The target is receptor-like protein 12 from Gossypium.

Target sequence: MNKLHGTIPSTFAKRCALKNLNLNSNHLEGSLTPSITNCKDLQVLDVGNNMINDSFPHWIETLSELQVLVLHSNKFHGPITAPTSSGSLPKLRIVDLSCNNFFGPLPTGYIKNF

Starting minibinder sequence: MFDFDLEKFIEKAKKRKNGHSALFYMDGDDLVIQGKKKGKPVKLRYKKAELTDEDLKFLLNSIQ

Predicted complex (target, then binder):
């Protein structure tokens, strides 16, 4: 058993080869780090069931292999910003934003290519 | 999805409490949406291929 707490590491290596970043059900707090985008092969980003307090991680749109985004049950807040490119996230198939403090609708760009 | 079991994820999602924003996923050819509409819990299912971009926009604007 490892109960991770504190913040997510602020730096991911430039040659990060992770395909699955699953930090679900830990005691993480603070914000996500945009350096996660260094993991260009990432398919799963799951940080559900933590205490992360951040705005929507708009930078995920650069993760061209991403299939699963789980932010469930955290303290995310603010509006969900639309992707800047209409062709972004071509492989995304699961978006779970539930049990947070987001407001406003999910922009179509996140599920358009489902 | 090498490390990801979609069927197991869907089964767990069916038991989750809805929050202030929605859950969106593909189950085969269906787009499944769990969330709130006008403050009431909903679970909606559509054939994704039958939805136009305008249908998606209208649908997403109605979900909280």
């Amino acid at each position: 058993m490892n109960k991770l707490h504190g913040t997510i590491p602020s730096t991911f290596a430039k040659r990060c080869a992770l395909k699955n970043l699953n930090l679900n059900s830990n005691h993480l707090e603070g914000s996500l780090t945009p350096s996660i985008t260094n993991c260009k092969d990432l398919q799963v980003l799951d940080v559900g069931n933590n205490m992360i307090n951040d705005s929507f991680p708009h930078w995920i749109e650069t993760l061209s292999e991403l299939q699963v985004l789980v932010l469930h049950s955290n303290k995310f807040h603010g509006p969900i910003t639309a992707p800047t490119s209409s062709g972004s996230l071509p492989k995304l198939r699961i978006v779970d934003l539930s049990c947070n403090n987001f407001f406003g609708p999910l922009p179509t760009g996140y599920i358009k290519n489902f | 999805m090498f490390d990801f079991d979609l069927e197991k994820f869907i089964e767990k999602a069916k038991k989750r409490k809805n929050g202030h924003s929605a859950l969106f996923y593909m189950d085969g050819d269906d787009l499944v949406i769990q969330g709130k509409k006008k403050g009431k819990p909903v679970k909606l299912r559509y054939k994704k291929a039958e939805l136009t971009d305008e249908d998606l926009k209208f649908l997403l604007n109605s979900i909280q």

All structures and outcomes described here come from computation, and none has been measured in an experiment.

## Variant 1: Y25Q

Y25Q replaces a tyrosine in the binder's first strand that packs against the target's I94. Owing to this substitution, the complex is predicted to weaken relative to the parent, the best design so far. The variant has no reliable docked position. Glutamine is polar and flexible, so it probably covers the hydrophobic isoleucine less well than an aromatic ring does. The starting design remains the parent.

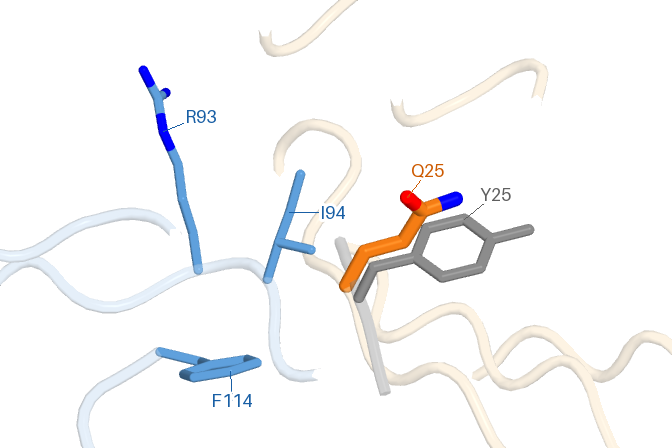
Y25Q near the target's R93, I94 and F114, with the old side chain in gray, the new one in orange and target residues in blue. Throughout, dashed lines are the polar contacts of just the one model drawn; the text goes by what most predictions agree on, which may be fewer bonds.

## Variant 2: M26L

The binder's M26, next along the strand, forms a backbone hydrogen bond with the target's R93 and packs against R93 and F114. If M26L is introduced, binding is expected to suffer. The model cannot place this variant with confidence. Leucine keeps the hydrophobic character, but its branched shape may fit less well than methionine's long, pliable chain. The substitution is dropped.

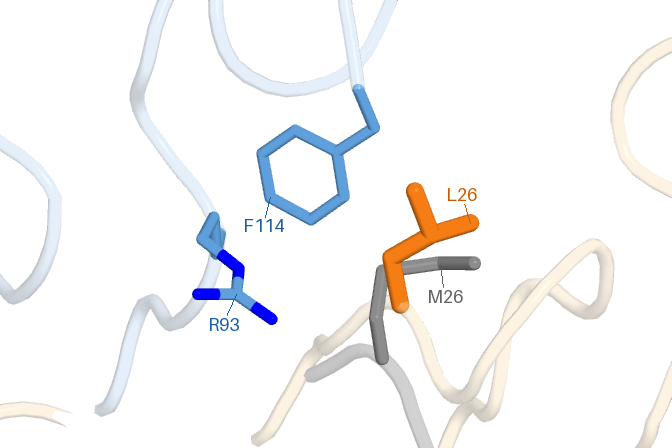
M26L beside the target's R93 and F114.

## Variant 3: I63T

I63T changes a residue in the binder's C-terminal tail that has no lasting contact with the target. Relative to the parent, it weakens the predicted association, and the binding arrangement becomes uncertain. Interface contacts do not explain this, though a smaller, more polar side chain might disturb the binder's own packing. I63 stays.

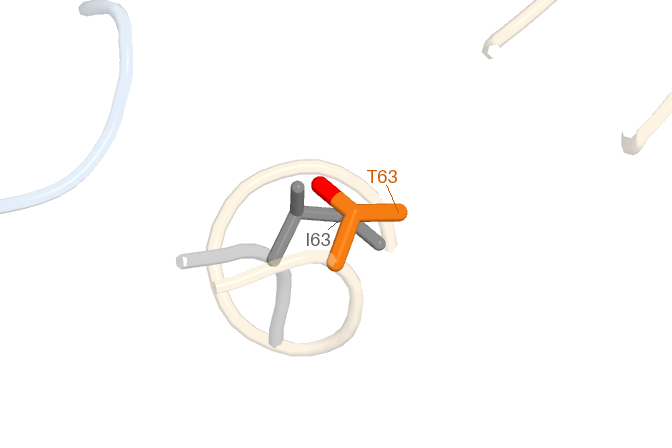
I63T, with no target residue close enough to be drawn.

## Variant 4: K17G

K17G removes the side chain of a binder loop residue that only grazes the target's C99. Against the target, this variant is predicted to perform on par with the parent. The glycine makes no persistent contact, which suggests that the lysine contributes little to the interface. The parent is unchanged.

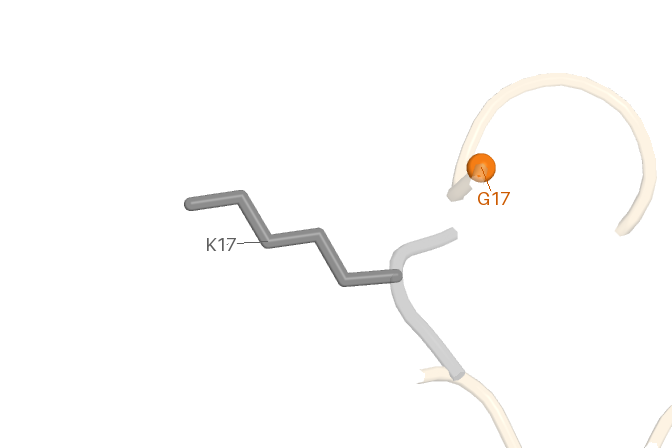
K17G, with the old binder laid onto the new pose and no target residue near enough to show.

## Variant 5: L56K

The binder's L56, in the second helix, lightly brushes the target's T108, I111 and K112. For L56K, the model predicts severely impaired binding and finds no dependable pose. Those light contacts may understate the leucine's role: it could belong to a hydrophobic patch or to the binder's core, and either setting would be costly for a charge. L56 is retained.

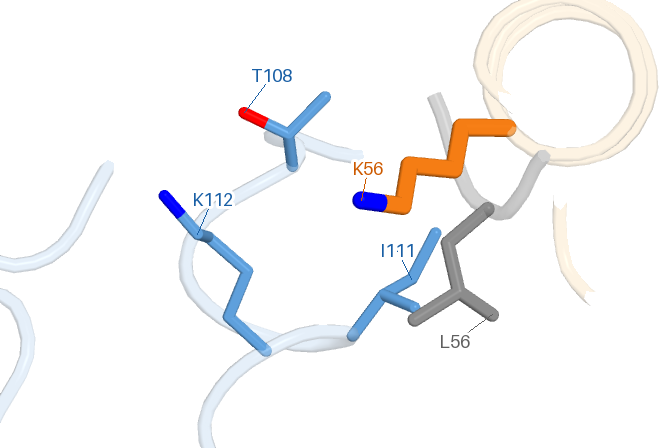
L56K near the target's T108, I111 and K112.

## Variant 6: N61F

N61F puts an aromatic ring near the end of the binder's second helix, where asparagine makes only glancing contact with the target's P105. Predicted affinity stays about level. The phenylalanine also just skims P105, so the added hydrophobic surface apparently finds little to cover. It is not carried forward.

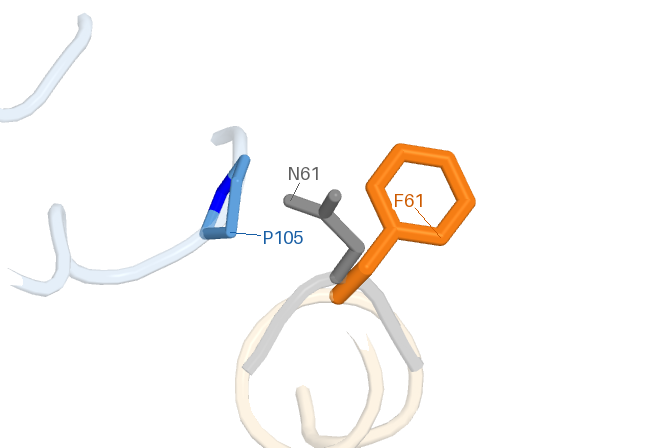
N61F next to the target's P105.

## Variant 7: L23P

L23P alters a residue in the binder's first strand that packs against the target's D96. Owing to this substitution, the modelled complex weakens sharply, and no trustworthy pose emerges. The binder's neighboring A22 and F24 form backbone hydrogen bonds with the target's L97 and V95. Proline lacks an amide hydrogen and restricts the backbone, so it probably distorts this paired strand. The leucine stays.

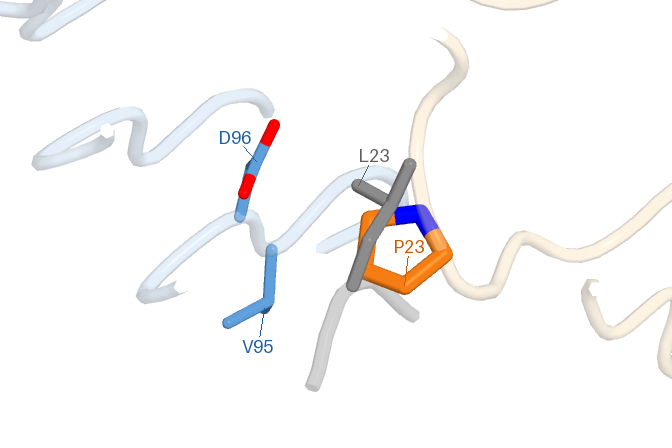
L23P beside the target's V95 and D96.

## Variant 8: K48Y

The binder's K48 sits in a loop and hydrogen-bonds to the backbone of the target's K112. If K48Y is introduced, the predicted verdict is poorer binding. The variant's position on the target is unresolved. In this parent, the stiffer tyrosine may be unable to replace the bond that the flexible lysine makes. K48 is kept.

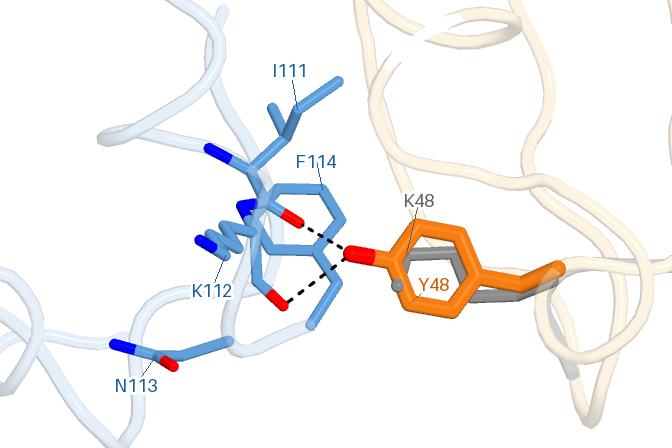
K48Y near the target's I111, K112, N113 and F114.

## Variant 9: F24V

F24V shrinks a residue in the binder's first strand that shares a backbone hydrogen bond with the target's V95 and packs against V95 and L106. Relative to the parent, it strengthens the predicted association. Valine keeps the backbone bond and packs against the target's I111 instead.

Elsewhere, the binder's H20 gains a backbone hydrogen bond with the target's C99, and the binder's F2 meets the target's V44 and Q67, while the binder's F9 leaves the target's V70. Valine favors strand geometry, and its smaller size may let the strand settle along the target. This variant becomes the parent.

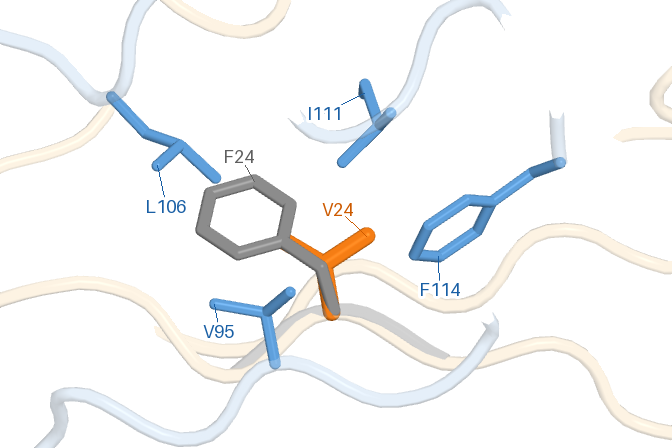
F24V among the target's V95, L106, I111 and F114.

## Variant 10: D3S+D5L

D3S+D5L removes two negative charges near the binder's N-terminus. D3, in a loop, sits at the edge of contact with the target's N20, and D5, in the first helix, has no regular target partner. Against the target, the variant is predicted to perform far worse than the parent, with no well-defined pose. Such sparse contacts do not explain the loss. Aspartates often stabilize the start of a helix, which may matter here, but the two effects cannot be separated. Both substitutions are dropped.

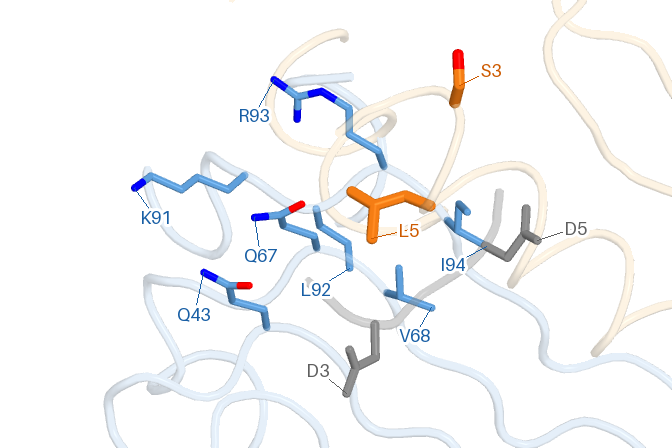
D3S+D5L laid onto the earlier design's pose, near target residues including Q43, Q67, V68, R93 and I94.

## Variant 11: K48Y with V24 present

K48Y is now made in the parent carrying V24, where the binder's K48 packs against the target's F114. The model predicts essentially unaltered binding. Tyrosine keeps the F114 contact and hydrogen-bonds to the backbone of the target's I111 and K112, while the binder's L56 gains packing against I111. The new contacts bring no clear benefit, but the contrast with variant 8 suggests that tolerance here depends on the rest of the binder. K48 stays.

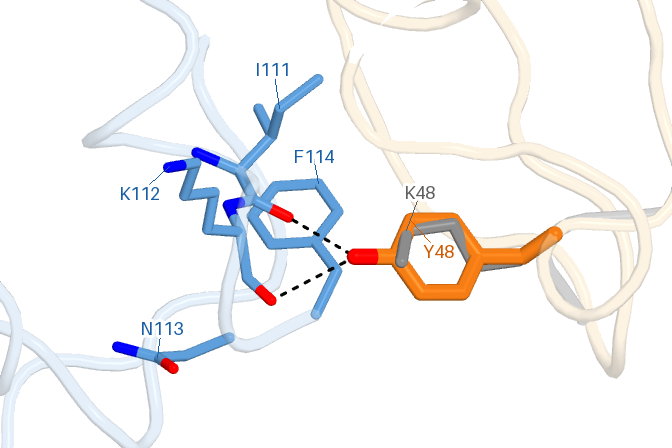
K48Y in the V24 parent, beside the target's I111, K112, N113 and F114.

## Variant 12: L56D

L56D places a negative charge in the binder's second helix, where leucine makes faint contact with the target's T108, I111 and K112. Predicted affinity falls steeply, and the model settles on no convincing arrangement. Since lysine fares similarly, the likely problem is the exchange of a hydrophobic side chain for a charge of either sign. The parent keeps L56.

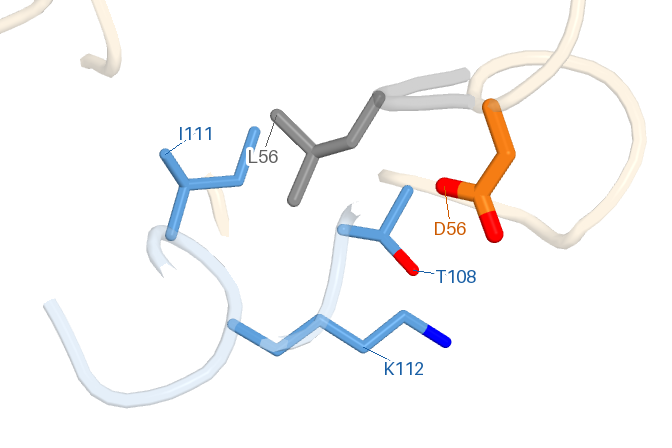
L56D near the target's T108, I111 and K112.

## Variant 13: L6A+F9Y

L6A+F9Y changes two residues in the binder's first helix. L6 packs against the target's I94, and F9 against I94 and D96. Owing to this pair, the complex is predicted to strengthen. Y9 hydrogen-bonds to the target's N22 and D46 and packs against V44, D46, V68, V70 and I94, while A6 only brushes Q67 and V68.

The binder's D5 also gains a hydrogen bond to the target's N20, and the binder's I10 and L23 reach the target's I94. The binder's F2 gives up its packing on the target's Q43, V44 and Q67. Tyrosine plausibly suits this hydrophobic patch with a polar rim, and alanine may make room for it, but neither is tested alone. Both enter the parent.

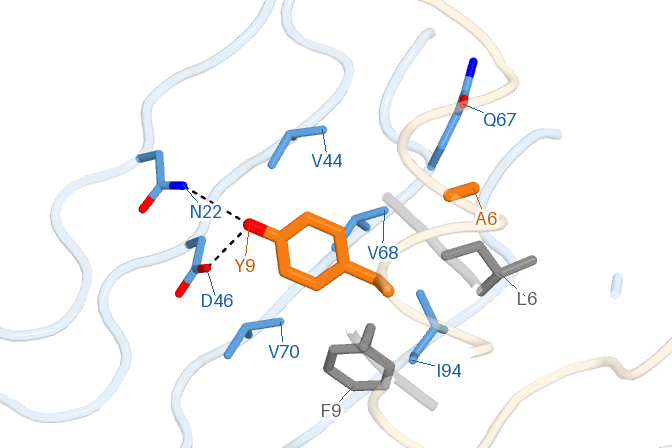
L6A+F9Y against the target's N22, V44, D46, Q67, V68, V70 and I94.

## Variant 14: F2M

The binder's F2, in the N-terminal loop, now has only marginal contact with the target's Q67. If F2M is introduced, binding is expected to improve. Methionine packs against the target's R93, perhaps because its flexible chain can lie along the arginine's nonpolar stem more readily than a rigid ring can. M2 is carried forward.

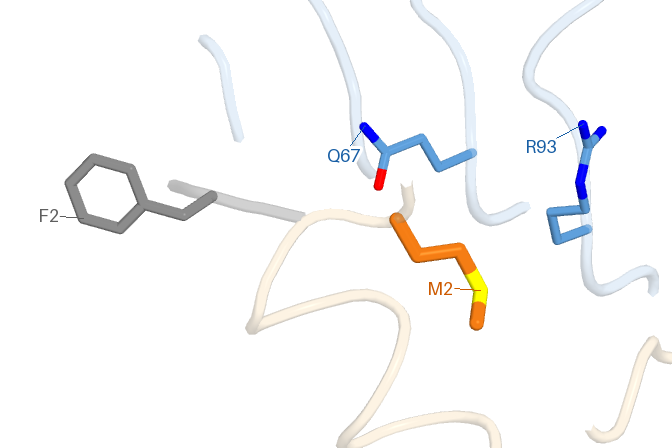
F2M near the target's Q67 and R93, with the old binder laid onto the new pose.

## Variant 15: A22I

A22I enlarges a residue in the binder's first strand whose backbone hydrogen-bonds with the target's L97 and S98. Relative to the parent, it greatly strengthens the predicted association. Isoleucine preserves those bonds and adds packing against the target's L97 and L106, although the binder's L56 loses contact with the target's T108. The branched side chain suits a strand and probably fills hydrophobic space that alanine leaves empty. This variant becomes the parent.

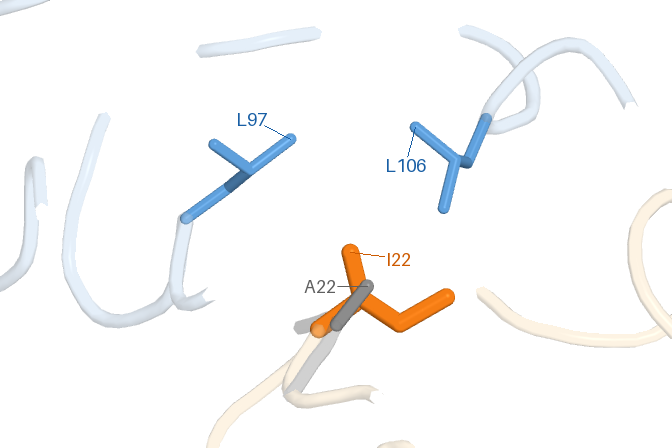
A22I beside the target's L97 and L106.

## Variant 16: Y9F+L31M

Y9F+L31M changes the binder's first helix and second strand. Y9 hydrogen-bonds to the target's N22 and D46 and packs across the patch around V68 and V70, while L31 rests against the target's F114. The variant is predicted to perform far worse than the parent. F9 packs only against the target's I94 and D96, and M31 touches its I111 and F114.

The binder's F4 moves onto the target's V44, V68 and I94, but the binder's M2, D3 and D5 lose their respective contacts with the target's R93, Q67 and N20. Removing the hydroxyl may unseat the whole N-terminal segment, though a contribution from L31M cannot be excluded. Neither substitution is kept.

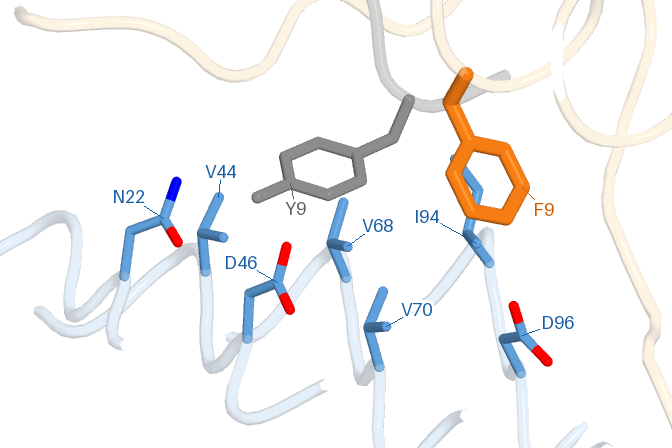
Y9F near the target's N22, V44, D46, V68, V70, I94 and D96.

## Variant 17: Y25A

Y25A trims to a methyl group the tyrosine in the binder's first strand that packs against the target's I94. The model predicts strongly impaired binding. Alanine still touches I94, and the binder gains packing on the target's S98 and F114, but the binder's D3 and A6 lose the target's Q67, and its D5 loses the target's N20. Together with Y25Q, this suggests that the large ring matters, possibly as a support for the first helix as well as a cover for I94. Y25 stays.

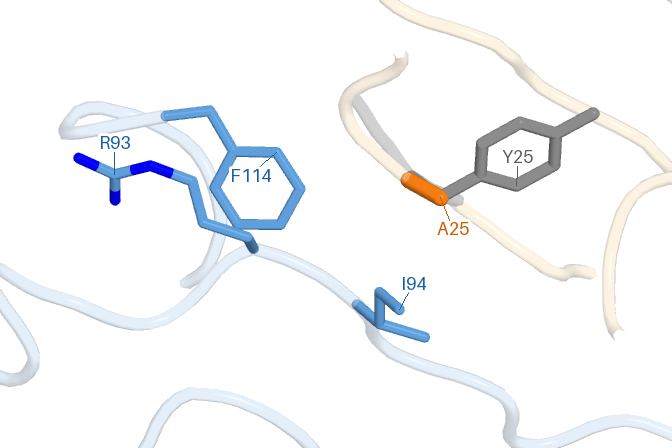
Y25A near the target's R93, I94 and F114.

## The resulting design

The best design is variant 15, which carries F2M+L6A+F9Y+A22I+F24V. It is predicted to bind far better than the starting design, and its interface is modelled with confidence.

Final minibinder sequence: MMDFDAEKYIEKAKKRKNGHSILVYMDGDDLVIQGKKKGKPVKLRYKKAELTDEDLKFLLNSIQ

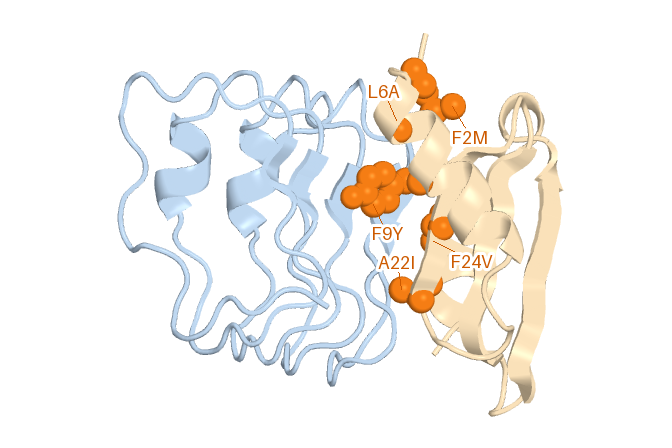
The whole final complex, with the target in pale blue, the binder in pale orange and side chains that differ from the start as orange spheres.

## What this target wants

The predictions favor a binder strand whose backbone, at positions 22, 24 and 26, pairs with the target between R93 and S98. Its side chains need the appropriate size as well as hydrophobicity: isoleucine at 22 for the target's L97 and L106, compact valine at 24 for I111, a large ring at 25 for I94, and methionine at 26 for R93 and F114.

In the first helix, they favor tyrosine at 9 together with alanine at 6. The ring covers the target's V44, V68, V70 and I94, while the hydroxyl reaches N22 and D46. Nearby, flexible methionine at 2 suits the target's R93. On the other side, the binder's L31 packs against the target's F114, and the binder's L60 against the target's L106, T108 and I111. Salt bridges from the binder's R16 and D53 to the target's D96 and K112 complete the modelled interface, though their importance is not tested.

The predictions argue against proline in the pairing strand, leucine at 26, glutamine or alanine at 25, and either charge at 56. They also favor keeping the binder's I63 and its D3 and D5 pair, a reminder that residues with little visible contact can still matter. The substitutions tried at 17, 48 and 61 offer no predicted gain.